# Reading a minibinder interface, one mutant at a time

Our target is a CTLH domain-containing protein from Mucoraceae.

Target sequence: MQSESQWALLDARKSLINAIEQGDIVLAFDLIKKHFPILAAQDLIPNGIPPPNNRLEVAELQDVLFQLKCQRFVEIIRTSSSTIEAIRYAQTHLKPINSRSKEQVKEVTALIAYADPRQSQSSHLLGQDRREQLAERVDRVLLGMSMLK

Starting binder: MKEEIEKLRKLIRIFRELKEEGITDEDEYYEVIIAILSALRYLAADNPRAAKIFAELIDILFFPDFDDEFFEEVEERFEELEDLLDEIEEQ

Folding the sequences together gives this model.
Amino acid sequence: MQSESQWALLDARKSLINAIEQGDIVLAFDLIKKHFPILAAQDLIPNGIPPPNNRLEVAELQDVLFQLKCQRFVEIIRTSSSTIEAIRYAQTHLKPINSRSKEQVKEVTALIAYADPRQSQSSHLLGQDRREQLAERVDRVLLGMSMLK
Amino acid sequence: MKEEIEKLRKLIRIFRELKEEGITDEDEYYEVIIAILSALRYLAADNPRAAKIFAELIDILFFPDFDDEFFEEVEERFEELEDLLDEIEEQ
Repeated sequence: MQSESQWALLDARKSLINAIEQGDIVLAFDLIKKHFPILAAQDLIPNGIPPPNNRLEVAELQDVLFQLKCQRFVEIIRTSSSTIEAIRYAQTHLKPINSRSKEQVKEVTALIAYADPRQSQSSHLLGQDRREQLAERVDRVLLGMSMLK
Repeated sequence: MKEEIEKLRKLIRIFRELKEEGITDEDEYYEVIIAILSALRYLAADNPRAAKIFAELIDILFFPDFDDEFFEEVEERFEELEDLLDEIEEQ
């Protein structure tokens, strides 16, 4: 029934927000692909091709997805799994698509120059409040998408 | 300051030696560039030219292929850095 579907979608939103707040961006993208296909469909190929420029909602969706990709880079750095792994990830997934995404990439990639990123000038990028701000933004985007229906 | 400059010159030399030896393992080159960036950030805090070279080297790491263009761009940045280091030592 409709209420069961609405309940399942509410649970999916809660799981997605929690994954982002915990830094589990891989799980966050899996949840987006499974439960929010309209949002997932806005994901651009990381070759920097700009989106069609006639839909402001589309640009915001693409920007939030790009911000999630930048957060995954930060989480790779945070776990100290490998600086090389972070570079490989960025080469595949962090192609800038506009001037905003270029600034986002520049901000997070500077972390690779520090043996201990927590001592960097960019250490605020490792903070829990950044995770929480991103989770809030994603939640607002999802709410806006449901209001459009 | 002198320690960072000598470290940078040594790391540039190491990178060039890897290229001359025909090393094909991309990680060897990336590790040297990361070490260069780590040392260069000291100069970048107080020197706008060093900060520019720092940002350009990070941009180069995002090329999709490890090819001749990558090596050409890195070498150009190394030449700019060596010119800067020479100027600092002559002051």

Every structure and outcome here comes from computed predictions of the interface, and none from measurement.

## Along the binder's second helix

We begin with R41N, at a binder arginine that rests against Tyr114 in a target loop. With this mutation, the binder's predicted hold on the target loosens sharply. The mutant has no reliable modelled placement, so we can only infer that this parent depends on the long arginine to reach the loop.

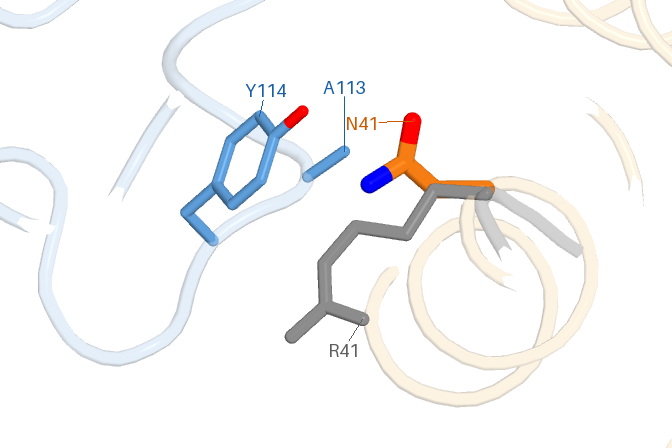
R41N overlaid on the parent's pose, with the old side chain gray, the new one orange, and target Ala113 and Tyr114 blue. Here and below, any dashes link polar atoms that lie close in one sampled model; the discussion ignores those that don't recur across predictions.

Next is E26W, toward the other end of the helix, where binder Glu26 lies against target Arg88 and forms a salt bridge with it. The mutant's predicted affinity comes out far behind the parent's. No convincing complex emerges, plausibly because tryptophan brings bulk and no charge to pair with the arginine.

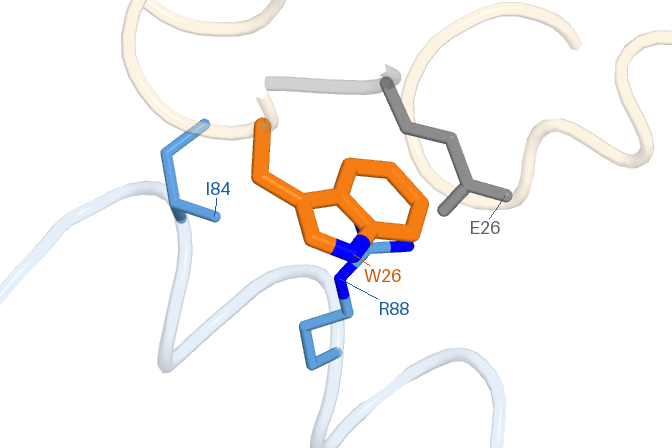
E26W superimposed on the parent's pose, beside target Ile84 and Arg88.

One turn along, we try Y30Q. Binder Tyr30 leans on target Ile84 and hydrogen-bonds to Gln91. The mutation is computed to be strongly unfavorable for binding, and its contacts are uncertain. Glutamine can still form hydrogen bonds, but probably cannot replace a broad ring against isoleucine.

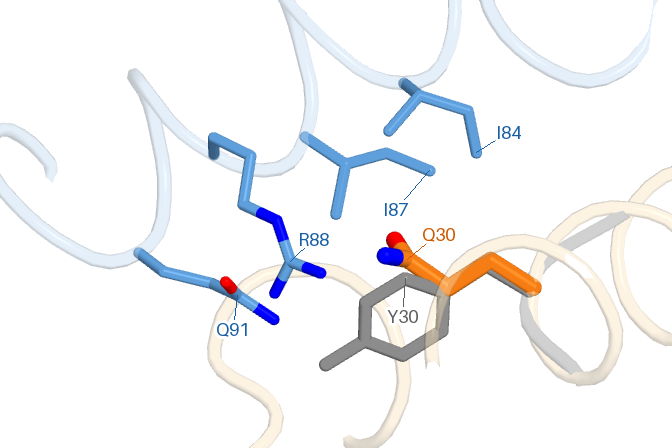
Y30Q laid over the parent's pose, with target Ile84, Ile87, Arg88 and Gln91.

## Across the second and third helices

Now take a pair, L37W/L61I. Binder Leu37, on the second helix, touches target Ile112 and Ala113, while Leu61, on the third, hydrogen-bonds through its backbone to target Gln91. The pair greatly weakens predicted binding and leaves no dependable pose. Tryptophan may crowd the interface, or isoleucine's branching near the backbone may disturb the helix; we cannot separate the two.

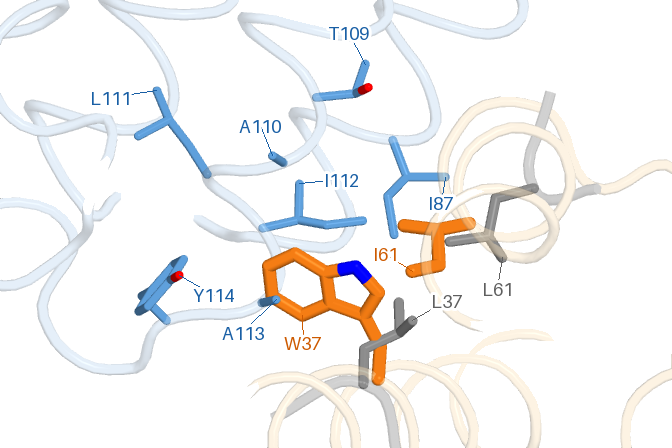
L37W/L61I overlaid on the parent's pose, near target Ile87 and the stretch from Thr109 to Tyr114.

E31W/F62N also spans both helices. Binder Glu31 sits against target Ile84, and Phe62 against target Ala90 and Thr109. Binding is expected to fall far below the parent's. The model cannot settle on a complex. A small polar asparagine seems a poor substitute for a nonpolar ring, though the tryptophan could also be responsible.

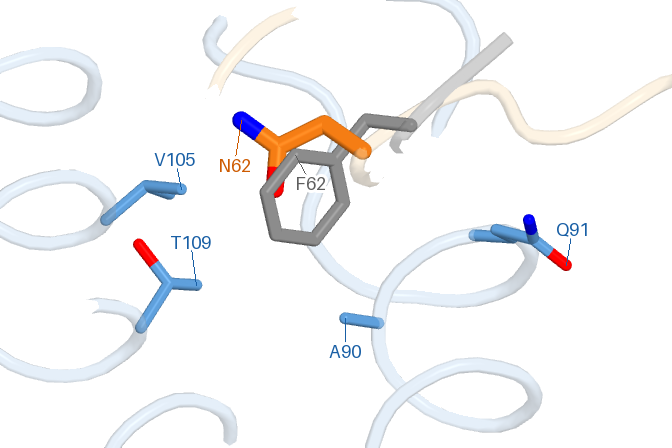
F62N from this pair, set on the parent's pose among target Ala90, Gln91, Val105 and Thr109.

What about L37F alone? It puts a ring where the binder's leucine meets target Ile112 and Ala113. The calculation suggests much poorer binding, with no trustworthy contacts to inspect. Both mutants with an aromatic residue here have fared badly, which hints that room is limited.

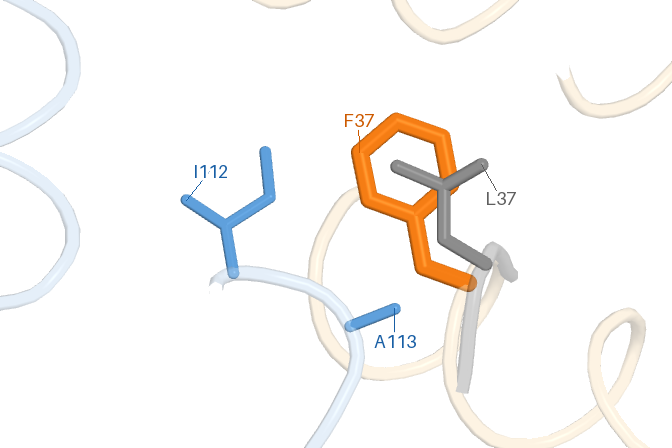
L37F superimposed on the parent's pose, next to target Ile112 and Ala113.

With F62T, we change only the binder ring that lies on target Ala90 and Thr109. The modelled grip becomes far looser, and the binder's position is in doubt. Threonine is short and partly polar, so it probably leaves that patch poorly covered.

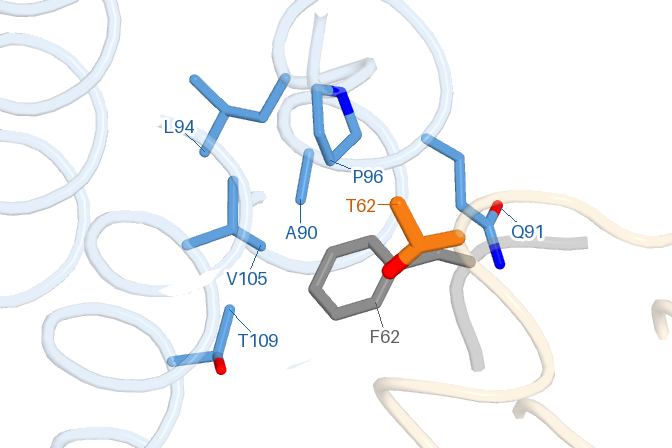
F62T with surrounding target residues, including Ala90, Gln91, Val105 and Thr109.

E26L takes us back to the binder glutamate paired with target Arg88. Set against the parent, this mutant's computed affinity trails by a wide margin, and again no clear arrangement appears. Leucine is much smaller than tryptophan, so the lost charge looks like the common cause.

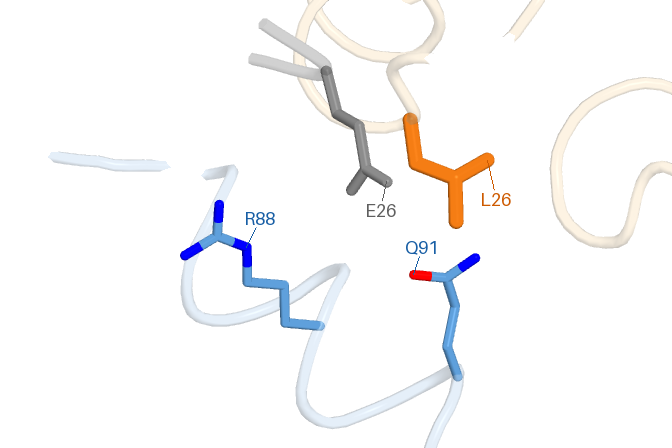
E26L alongside target Arg88 and Gln91.

E26K/I34V reverses the charge facing target Arg88 and shortens binder Ile34, which contacts target Thr83 and Ile87. The combination is predicted to be highly unfavorable for binding. Without a credible pose, repulsion between lysine and arginine is a reasonable guess, but this mutant cannot tell us what the valine contributes.

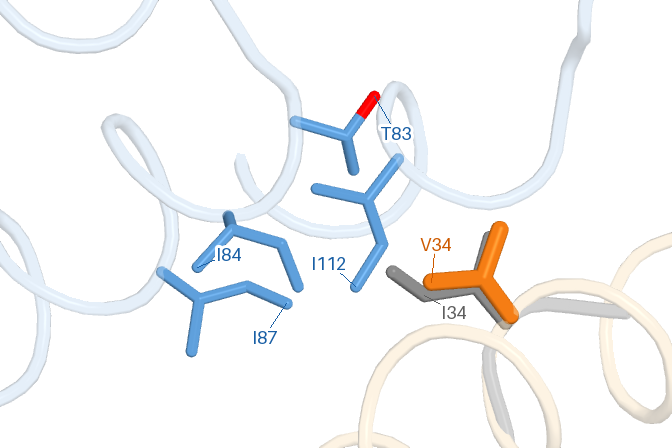
I34V from this pair, overlaid on the parent's pose with target Thr83, Ile84, Ile87 and Ile112.

In E26Q/D27Y, we replace both binder acids that form salt bridges with target Arg88. This weakens modelled binding, and the placement is uncertain. Losing the charge pairs is a likely reason, although the contacts do not explain why the drop is milder than for the other Glu26 mutants.

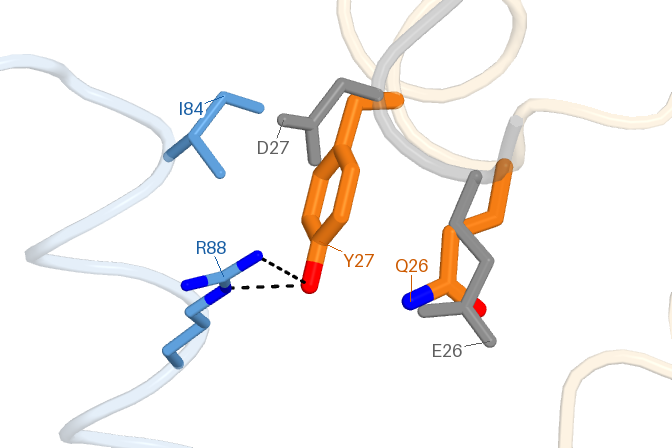
E26Q/D27Y near target Ile84 and Arg88.

F62Y adds a hydroxyl to the binder ring facing target Ala90 and Thr109. Expected binding decreases steeply relative to the parent, which is still the starting design. We get no firm structure, but the site may lack either the space or a hydrogen-bond partner for a polar tip.

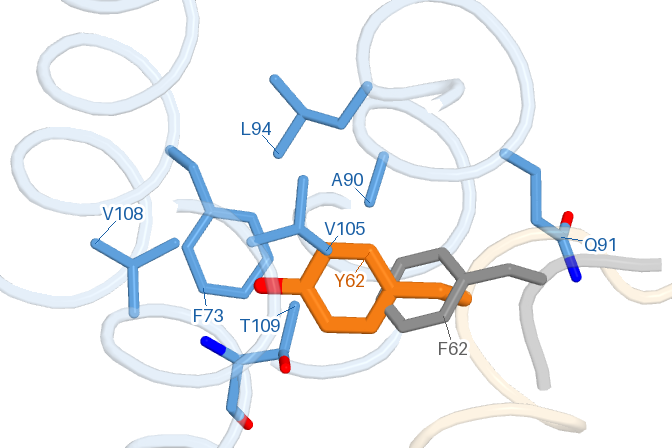
F62Y laid over the parent's pose, amid target residues including Phe73, Ala90, Leu94 and Thr109.

## Around target Thr83 and the Tyr114 loop

Now consider S38R. Binder Ser38, on the second helix, only grazes target Ala113. The prediction points to better binding. The new arginine hydrogen-bonds to target Thr83 and the backbone of Ile112, and lies along Ala113, Tyr114 and Ala115. Its length and hydrogen-bond donors probably let it join two stretches of the target that serine could not span. This mutant becomes our parent.

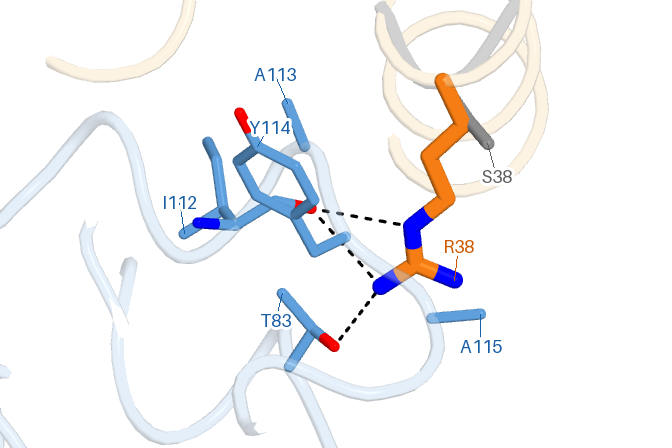
S38R with target Thr83, Ile112, Ala113, Tyr114 and Ala115.

On that parent we try I34V by itself, trimming the binder side chain that meets target Thr83 and Ile87. The predicted hold is essentially unchanged. Valine only brushes those two residues and Ile112, and binder Phe63 loses a backbone hydrogen bond to target Gln91. This parent apparently tolerates lighter packing here, but with no clear gain, Ile34 stays.

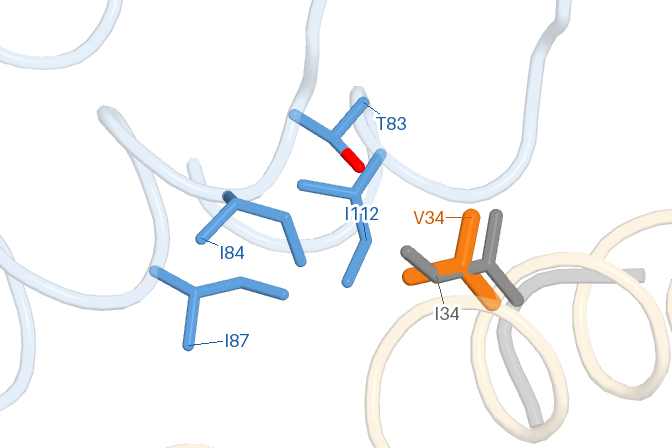
I34V beside target Thr83, Ile84, Ile87 and Ile112.

## The target face from Ile84 to Ala113

Next comes D27S/F62Y. In this parent, binder Asp27 touches target Ile84 and pairs with Arg88, while Phe62 contacts target Ile87, Ala90, Thr109 and Ile112. The mutant's computed affinity lands far behind the parent's, with no reliable docking. That echoes F62Y alone, though the missing salt bridge may add to the cost.

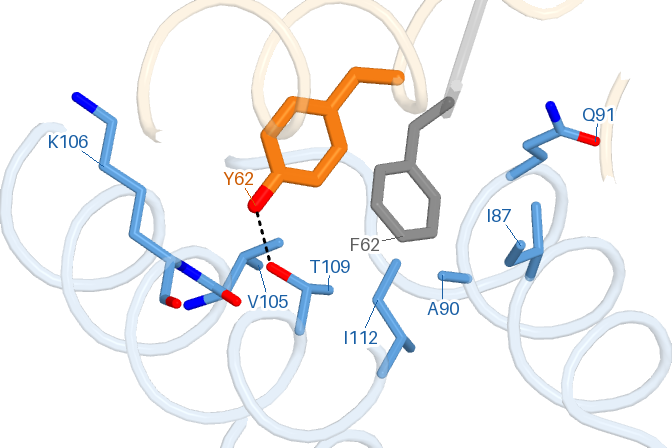
F62Y from this pair, among target residues including Ile87, Ala90, Thr109 and Ile112.

F62M exchanges the same binder ring, with the same four target neighbors, for a flexible, sulfur-containing chain. The mutation is predicted to be favorable for binding. Methionine keeps the contacts with target Ile87, Ala90 and Thr109 and gives up Ile112, so contacts alone do not explain the gain. Perhaps it fits more comfortably while staying nonpolar. We carry Met62 forward with Arg38.

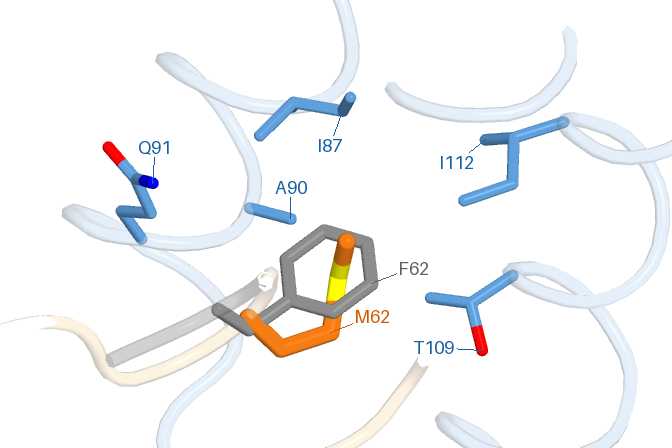
F62M with target Ile87, Ala90, Gln91, Thr109 and Ile112.

L37A cuts back a binder leucine that now only skims target Ile112 and Ala113. It weakens predicted binding. The alanine settles against Ala113, and binder Tyr30, Met62 and Phe63 gain contacts with target Gln91. However, binder Arg38 comes off target Tyr114, and Leu61 loses its backbone hydrogen bond to Gln91. Leucine may act as a spacer that sets how the binder sits, and we keep it.

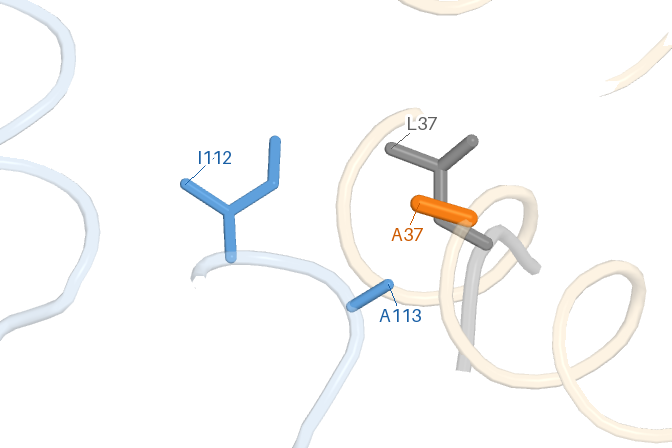
L37A facing target Ile112 and Ala113.

## The loops and their neighbors

Our next pair is F54M/F63V. Binder Phe54, in the third helix, rests on target Ala113, and Phe63, in the following loop, lies against target Leu94, Lys95 and Pro96. Binding is expected to increase over the parent's. Met54 makes only slight contact with target Ala113, as does Val63 with Gln91. Elsewhere, binder Leu37 now presses on target Ala113 and Leu61 on Ile87, while binder Arg41 loses a hydrogen bond to the Ala113 backbone. Less bulk may let the helices seat better. Both mutations enter the parent.

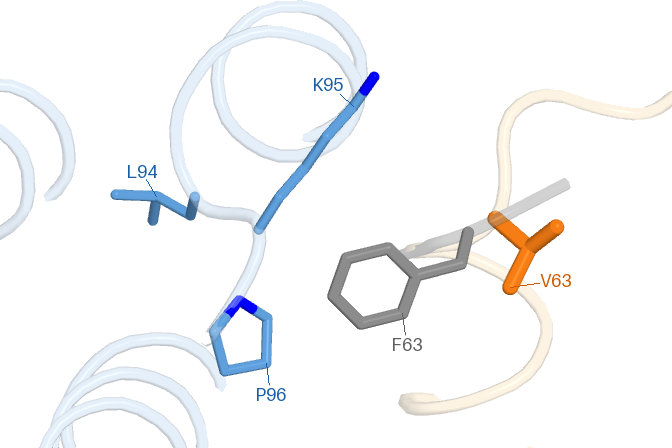
F63V from this pair, with target Leu94, Lys95 and Pro96.

V63F undoes half of that pair, at a binder valine that scarcely reaches target Gln91. The calculation suggests roughly unchanged binding. The restored phenylalanine hydrogen-bonds through its backbone to Gln91, while binder Pro64 loses its contact with that residue. Since either side chain serves at position 63, F54M probably supplied most of the preceding gain. The parent keeps Val63.

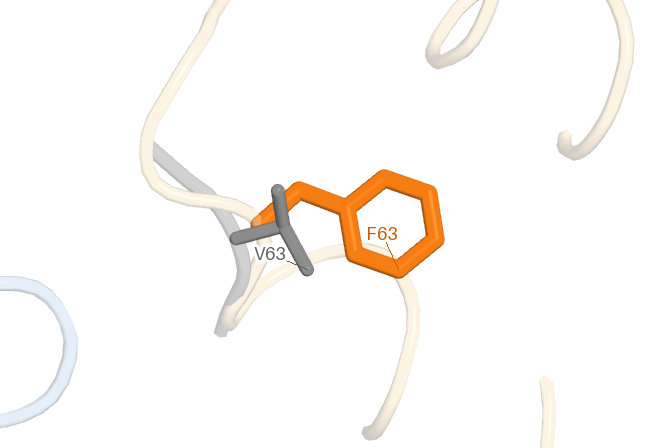
V63F in the binder, with no target residue near enough to be drawn.

We return to R41N, with the binder's arginine still resting on target Tyr114. This time the modelled hold stays about the same. Asparagine touches Tyr114 and hydrogen-bonds to the backbone of target Ala113. Why was this so costly in the starting design? Possibly Arg38 now secures the same loop, though the other mutations could contribute. Arg41 remains in the parent.

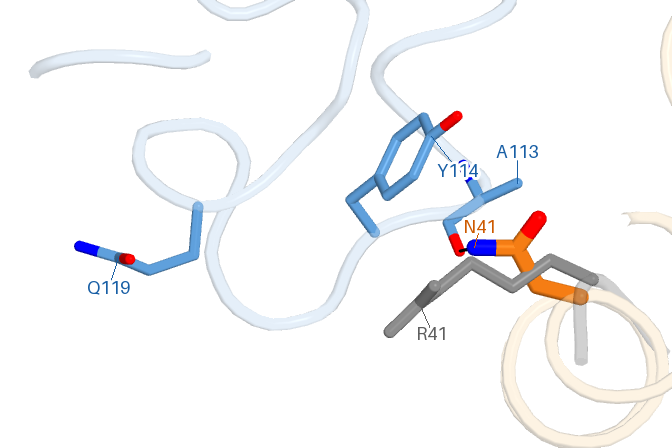
R41N near target Ala113, Tyr114 and Gln119.

## The interface as a whole

The best design carries S38R/F54M/F62M/F63V. It is predicted to bind far better than the starting binder, and its interface is modelled with confidence.

Final binder: MKEEIEKLRKLIRIFRELKEEGITDEDEYYEVIIAILRALRYLAADNPRAAKIMAELIDILMVPDFDDEFFEEVEERFEELEDLLDEIEEQ

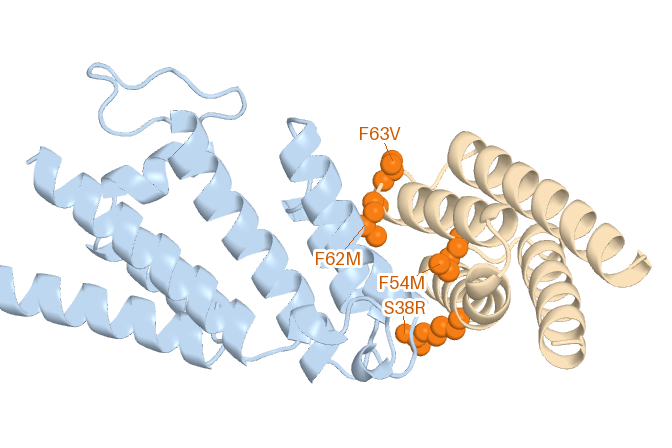
The whole final complex, with the target pale blue, the binder pale orange, and side chains that differ from the start as orange spheres.

So what does this target want from a binder? At one end, the predictions favor acids at binder positions 26 and 27, facing target Arg88. Every mutant that removes one does worse, although Asp27 is never changed alone. Beside them, they favor binder Tyr30, which offers a ring to target Ile84 and a hydrogen bond to Gln91.

In the middle, they favor nonpolar side chains of moderate size. Binder position 34 takes isoleucine or, with Arg38 present, valine. Position 37 prefers leucine to alanine or phenylalanine. Methionine suits position 62, against target Ile87, Ala90 and Thr109, and probably position 54 too, while position 63 accepts valine or phenylalanine.

At the other end, they favor arginine at binder position 38, linking target Thr83 to the stretch from Ile112 to Ala115. In the final design, position 41 can then meet target Tyr114 with either arginine or asparagine. What the predictions advise against is removing the acids opposite target Arg88, trading binder Tyr30 for glutamine, putting a ring or a very small residue at position 37, and placing a polar group at position 62.